Interviewer: How does a binder cover nonpolar helix surfaces while accommodating the acidic side chains around them? That is the problem at this site on the symmetrical bis(5'-nucleosyl)-tetraphosphatase of Geobacillus stearothermophilus.

The target is: MAAIFHDYAKFRPVEEMKQIILAHNMPNDLLAYNSELWHAPVGAYLVQTEVGIDDPDVLDAIRYHTSGRAGMTLLEKIIYLADYIEPGRKFPGVEEVRRLAEEDLDHALLQAVKNTIAFLLEKRQLIYPDTIHAYNSLVREVKGEEKQ

The starting minibinder is: MSDEFAILRALIKFMALGRGGDSDRDRIQEEKEGVKELAEEFRDPAVISAIAALMFTKFLREAEDEEELEEAKEVLKEILEFIEER

Co-folded model of the target and the binder:
């Protein structure tokens, strides 16, 4: 668990990420939300501009891996879910998502996004609009599959 | 040809490994080798690039100075070159 970034997340990258968001015309409303949402779009920006990854499918998978979005591609779903269920995660409900992820990608994702929204509601924290869009999109996808 | 569940299981297994590194630099090198091992198993460049970039965003959150960030960028470039040779 501790071998993969758990103990070091909170301090210096936050200020650097804020400056990148401000300087490079990312959605300014992002700064009004939890800073845990910032590293994904900043990371996508940095890998594109400083490392040279130009594949838009790869960049979008990084950009949206914390918030989600409506109409996620398969790559985006895989990366979102891998980050959500990684072994260091200990929050309530994660074990159900891990179990679902073995057999049903879309139901696992829906449960993960639902758990996130429920947590934010319980804590009266802001919910980034893309996360709501991800939830609605996944609900529609799952309901379409059930009627087949 | 990628099997979505095989890719996800490999990622989870990789992320479950306790690397035991005592410094951020040791962890960066161990993660590089892990991504190269995944690249031997999976031939989809987009999947491997996304995994490597995901690991970079985690180092971005953990970097304590510019030298650590630059090392992570160089590691990602090495991984991308490795992927491109295939």
């Amino acid at each position: 668990m501790a071998a993969i970034f758990h103990d070091y997340a909170k301090f210096r990258p936050v200020e650097e990420m804020k400056q990148i968001i401000l300087a490079h015309n990312m959605p300014n409303d992002l700064l009004a939300y939890n800073s845990e949402l910032w590293h994904a779009p900043v990371g996508a920006y940095l890998v594109q501009t400083e490392v040279g990854i130009d594949d838009p499918d790869v960049l979008d998978a990084i950009r949206y891996h914390t918030s989600g979005r409506a109409g996620m591609t398969l790559l985006e779903k895989i990366i979102y879910l891998a980050d959500y269920i990684e072994p260091g995660r200990k929050f309530p409900g994660v074990e159900e998502v891990r179990r679902l992820a073995e057999e049903d990608l879309d139901h696992a994702l829906l449960q993960a996004v639902k758990n996130t929204i429920a947590f934010l509601l319980e804590k009266r924290q802001l919910i980034y609009p893309d996360t709501i869009h991800a939830y609605n999109s996944l609900v529609r996808e799952v309901k379409g599959e059930e009627k087949q | 040809m990628s099997d979505e569940f095989a890719i996800l299981r490999a990622l989870i297994k990789f992320m479950a490994l306790g690397r035991g590194g005592d410094s951020d630099r040791d962890r960066i090198q161990e993660e590089k080798e892990g991504v190269k091992e995944l690249a031997e198993e999976f031939r989809d460049p987009a999947v491997i690039s996304a995994i490597a970039a995901l690991m970079f965003t985690k180092f971005l959150r953990e970097a304590e100075d510019e030298e650590e960030l630059e090392e992570a960028k160089e590691v990602l470039k090495e991984i991308l070159e490795f992927i491109e040779e295939r």

Designer: Binder helices 1, 3 and 4 face the site. All structures and binding outcomes here are computed predictions, not measurements. Each round makes replacements in the reference, the best design so far.

Interviewer: What does F5→Y do in helix 1?

Designer: Predicted binding is essentially unchanged, so the reference stays. Phenylalanine lies against target E102, E103 and D104. Tyrosine adds backbone hydrogen bonds there, which may only repay the cost of displacing water.

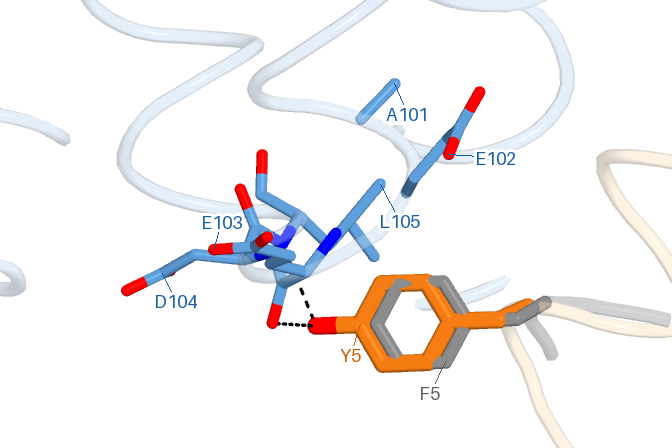
F5→Y beside target A101 through L105, with the old side chain gray, the new orange and the target blue. Only one of the repeated predictions is pictured each time, with dashes for its possible hydrogen bonds; the description keeps to bonds found in a majority of the models.

Interviewer: And A46→T, in helix 3?

Designer: Predicted binding is greatly improved, making this the reference. Alanine only grazes target D55, V58 and L75, whereas threonine donates a hydrogen bond to D55, the likely source of the gain.

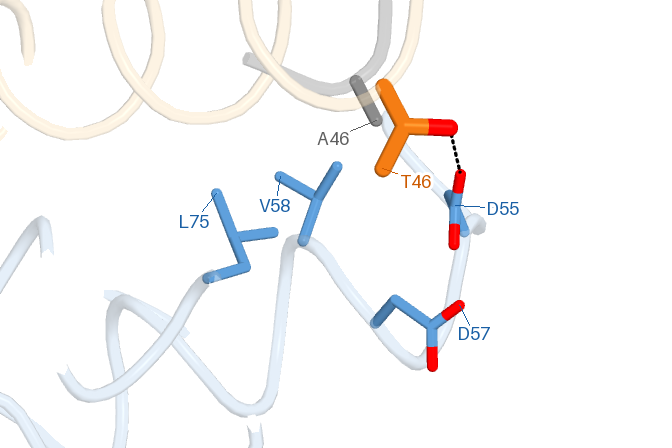
A46→T near target D55, V58 and L75.

Interviewer: What about E4→F/R19→S/E66→V?

Designer: They reduce predicted binding and are dropped. In helix 1, position 4 shifts from target L74 to I78 and L105. Binder R19 and helix 4's E66 give up salt bridges to target E86 and R12 respectively, perhaps outweighing the new packing.

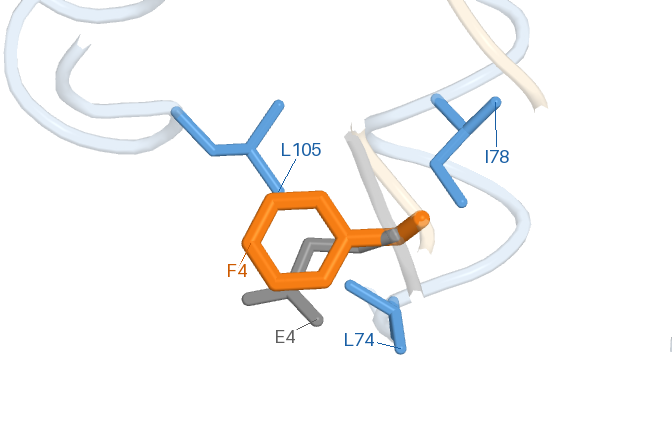
E4→F near target L74, I78 and L105.

Interviewer: How does R19→M/A53→L/E66→S fare?

Designer: Predicted binding is sharply reduced, with no reliable arrangement of the complex to inspect. The same bridging side chains are removed, and leucine may crowd the spot where helix 3's A53 meets target V47 and I62.

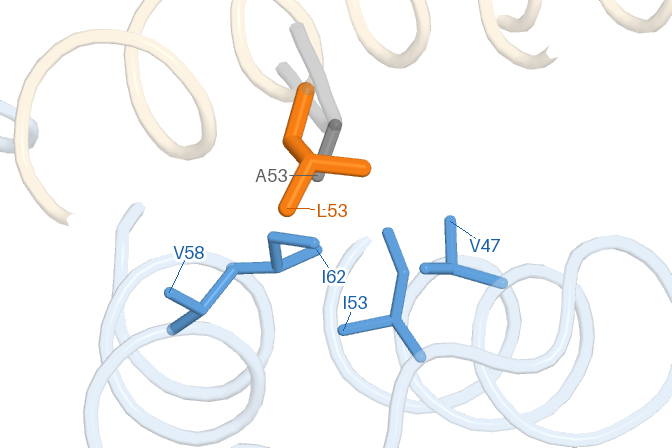
A53→L with target V47 and I62.

Interviewer: And L60→R/L69→I?

Designer: The pair improves predicted binding and is carried forward. In helix 3, arginine still rests on target L46 while adding salt bridges to E16 and E50. In helix 4, position 69 leaves target F11. Charge pairing is a plausible explanation, though neither replacement is tested alone.

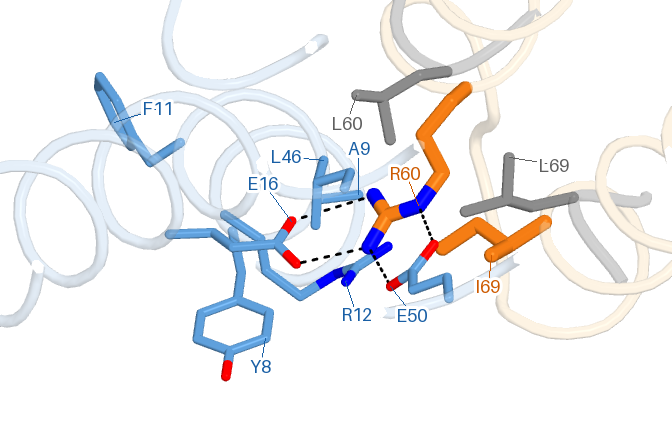
L60→R/L69→I near target F11, E16, L46 and E50.

Interviewer: What follows from I12→M/A16→R/R60→E?

Designer: Predicted binding is about the same, and the reference stands. In helix 1, M12 keeps target I85 and R16 keeps P87. Binder E60 switches to a bridge with target R12, while binder K73 picks up E50, possibly compensating for the charge reversal.

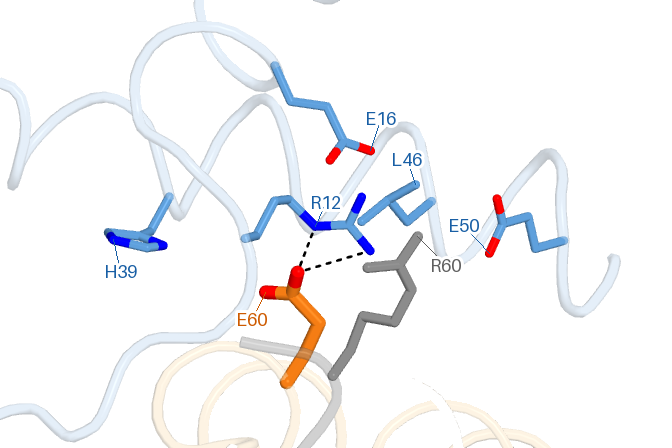
R60→E among target R12, E16 and E50.

Interviewer: What does A50→W do in helix 3?

Designer: It reduces predicted binding. Tryptophan retains alanine's contacts with target V58, L75 and I79 and adds A61 and I78, but binder L54 loses target H65. The bulky ring may disturb how the helix sits.

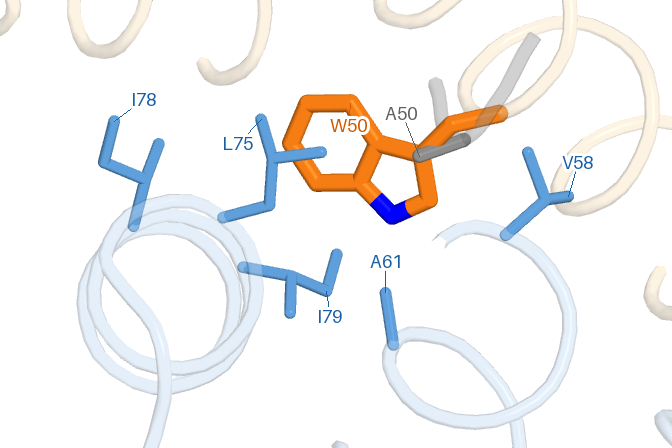
A50→W among target V58, A61, L75, I78 and I79.

Interviewer: And I12→F/M15→L/R61→N?

Designer: Predicted binding holds level, so none is kept. F12 moves to target A101 and E102, while L15, a turn along helix 1, covers the vacated I85 and P87. Helix 3's N61 adds a hydrogen bond to target H39. Gains and losses may cancel.

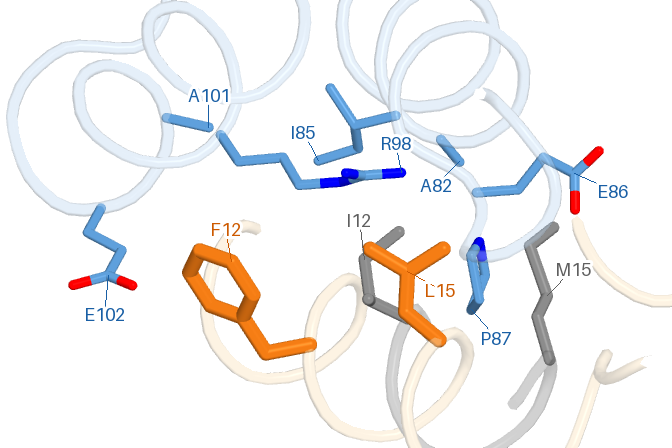
I12→F/M15→L near target I85, P87, A101 and E102.

Interviewer: What comes of F5→L/M15→R/L54→Y?

Designer: Predicted binding is improved, and all three enter the reference. L5 fits against target E103 and L105, and R15 turns methionine's contact with target E86 into a salt bridge. In helix 3, Y54 keeps target H65 and adds hydrogen bonds to D83 and E86. Pairing these acids probably helps, though individual contributions are unresolved.

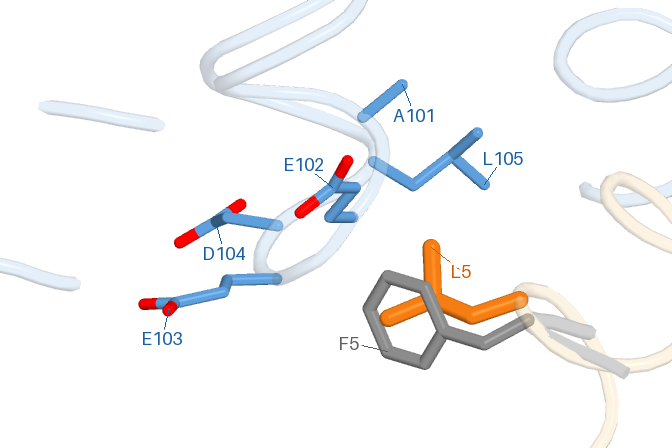
F5→L beside target A101 through L105.

Interviewer: How about E4→H/I12→L/F56→A?

Designer: Here predicted binding is greatly reduced. H4 keeps glutamate's neighbors, and L12 loses target P87. In helix 3, alanine cannot reach target L46, V47 and V51, which F56 covers. Uncovering that nonpolar patch may be the main cost.

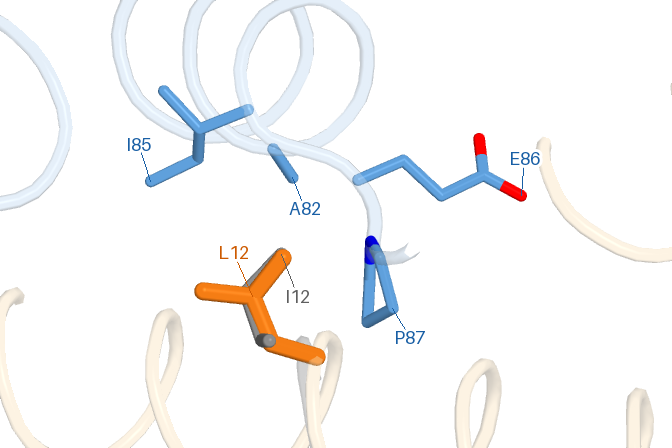
I12→L near target A82, I85 and P87.

Interviewer: And L11→I/K13→Q/A50→G?

Designer: This round improves predicted binding and becomes the reference. In helix 1, position 11 still meets target A82, and position 13 still has no lasting partner. G50 only skims target V58 and L75, while binder T46 regains its hydrogen bond to D55. The contacts offer no clear explanation.

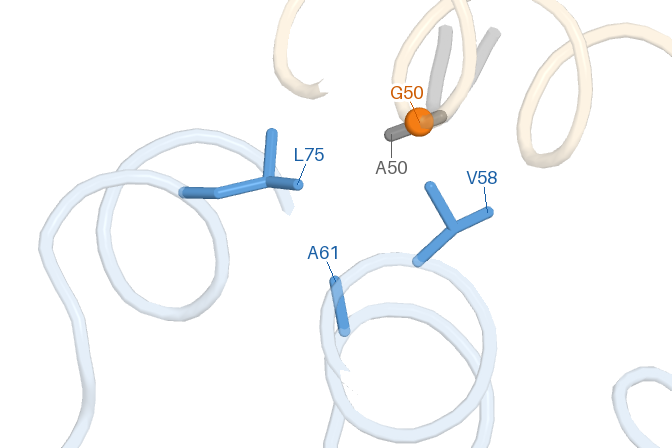
A50→G beside target V58, A61 and L75.

Interviewer: What happens with T46→V/A53→W/R61→L?

Designer: Predicted binding is strongly reduced. Valine lacks the hydroxyl that bonds to target D55, and W53 leaves target I62 while reaching V51, I53 and V58. L61 still touches target H39. Both the missing bond and the added bulk could matter.

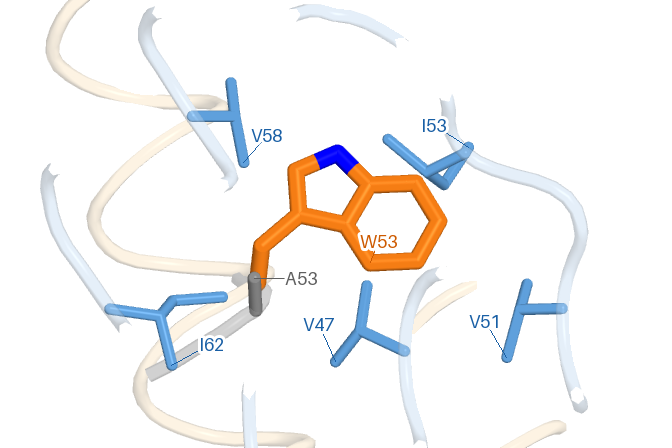
A53→W among target V47, V51, I53, V58 and I62.

Interviewer: And R61→Q/E62→K/K77→R?

Designer: They leave predicted binding roughly unchanged and are not retained. Q61 stays on target H39, and position 62 has no stable contact either way. In helix 4, R77 trades packing against target V51 for a hydrogen bond to the E50 backbone.

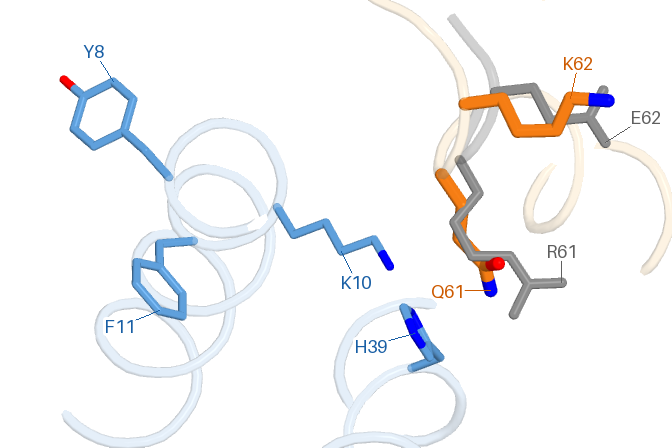
R61→Q/E62→K near target Y8, K10, F11 and H39.

Interviewer: What about I12→V alone?

Designer: Predicted binding is effectively unchanged, and isoleucine stays. The shorter valine loses target A82 but keeps I85 and P87, suggesting that this A82 contact is dispensable.

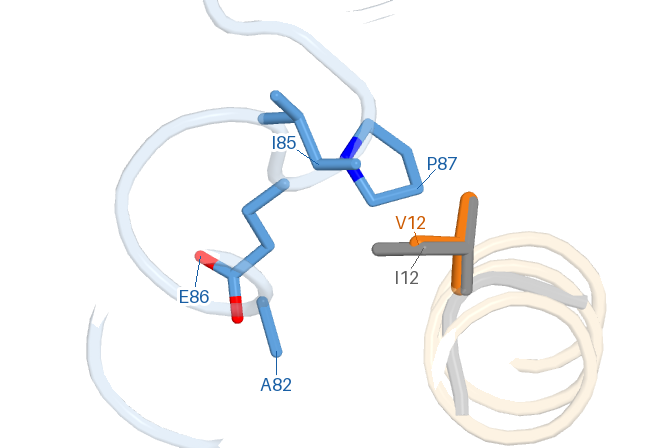
I12→V near target A82, I85 and P87.

Interviewer: How does I12→M/R15→P/K73→F turn out?

Designer: Predicted binding is much reduced. M12 remains on target I85 and P87, and helix 4's position 73 moves from target E50 to V51. Proline removes the salt bridge to target E86 and, lacking a backbone hydrogen to donate, may distort helix 1.

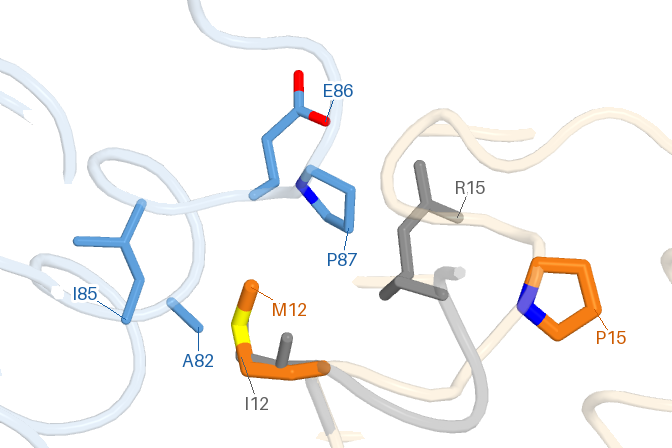
I12→M/R15→P beside target I85, E86 and P87.

Interviewer: And L5→Y/R61→K/K73→S?

Designer: Together they reduce predicted binding. Y5 adds hydrogen bonds to the target backbone at E103 and D104, and K61 keeps target H39. However, S73 scarcely reaches target E50, and binder R15 slips off P87, which might account for the decline.

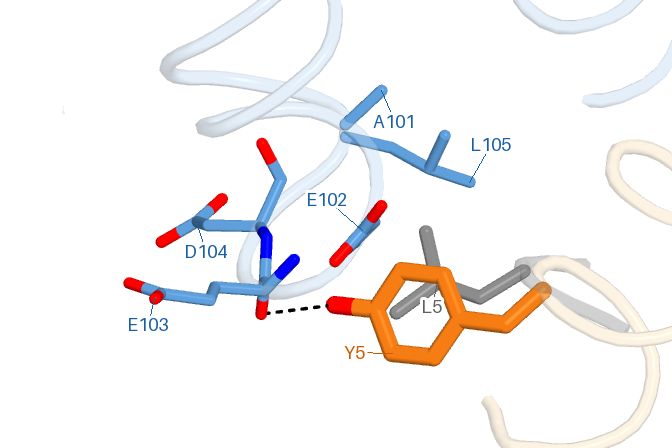
L5→Y beside target E103, D104 and L105.

Interviewer: What does E4→K/L5→A/I12→E give?

Designer: Predicted binding is reduced by a wide margin. K4 abandons target L74, I78 and L105 for a salt bridge with E145, while positions 5 and 12 lose their packing. Helix 1 appears to lose much of its nonpolar footing.

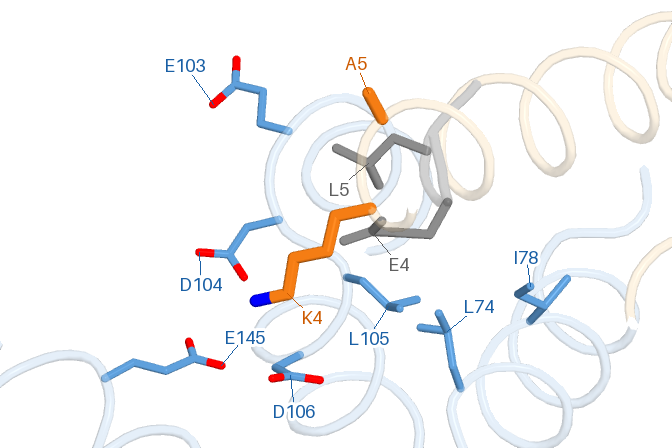
E4→K/L5→A near target L74, I78, L105 and E145.

Interviewer: And R15→N/T46→D/F56→L?

Designer: Predicted binding is severely reduced, and the binder cannot be placed with confidence. By inference, N15 forfeits the salt bridge to target E86, D46 repels target D55, and L56 covers less of target L46, V47 and V51.

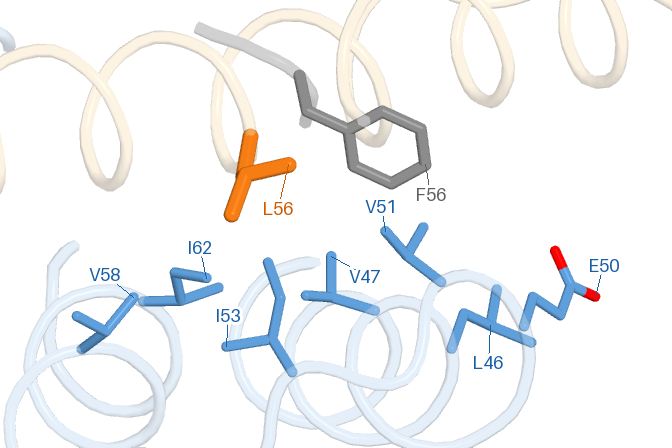
F56→L with target L46, V47 and V51.

Interviewer: Which design is best overall?

Designer: The reference from round eleven, carrying F5→L/L11→I/K13→Q/M15→R/A46→T/A50→G/L54→Y/L60→R/L69→I. Its predicted binding is greatly improved over the start, and its interface is modelled with confidence.

Its sequence is: MSDELAILRAIIQFRALGRGGDSDRDRIQEEKEGVKELAEEFRDPTVISGIAAYMFTKFRREAEDEEEIEEAKEVLKEILEFIEER

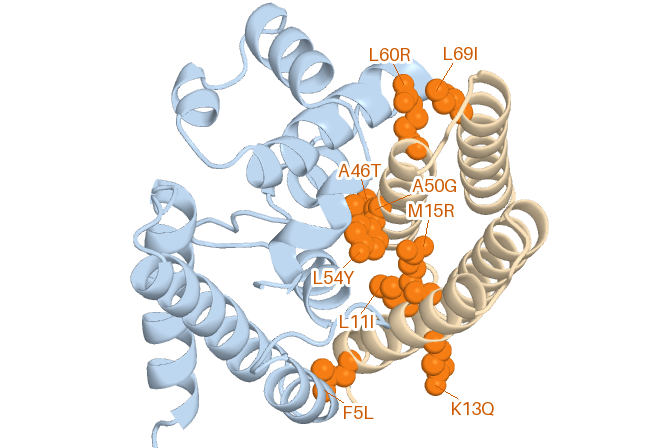
The final complex, with the target pale blue, the binder pale orange and side chains that differ from the start as orange spheres.

Interviewer: So what does this target want from a binder?

Designer: The predictions favor nonpolar packing bordered by partners for the target's acids. On binder helix 1, that means hydrophobic side chains at 5, 8, 11 and 12. On helix 3, it means small residues at 50 and 53, with phenylalanine at 56 over target L46, V47 and V51. Helix 4 adds leucines at 76 and 80 against target I53.

Among polar contacts, threonine at 46, bonding to target D55, has the clearest support. Binder R15 facing target E86, Y54 facing D83 and R60 facing E50 are favored only as parts of combinations. Position 61 seems more permissive.

The predictions disfavor tryptophan at 50. From combined replacements, they also argue against bulk at 53, shrinking 56, proline at 15 and acids at 12 or 46. Extra contacts alone do not ensure improved predicted binding.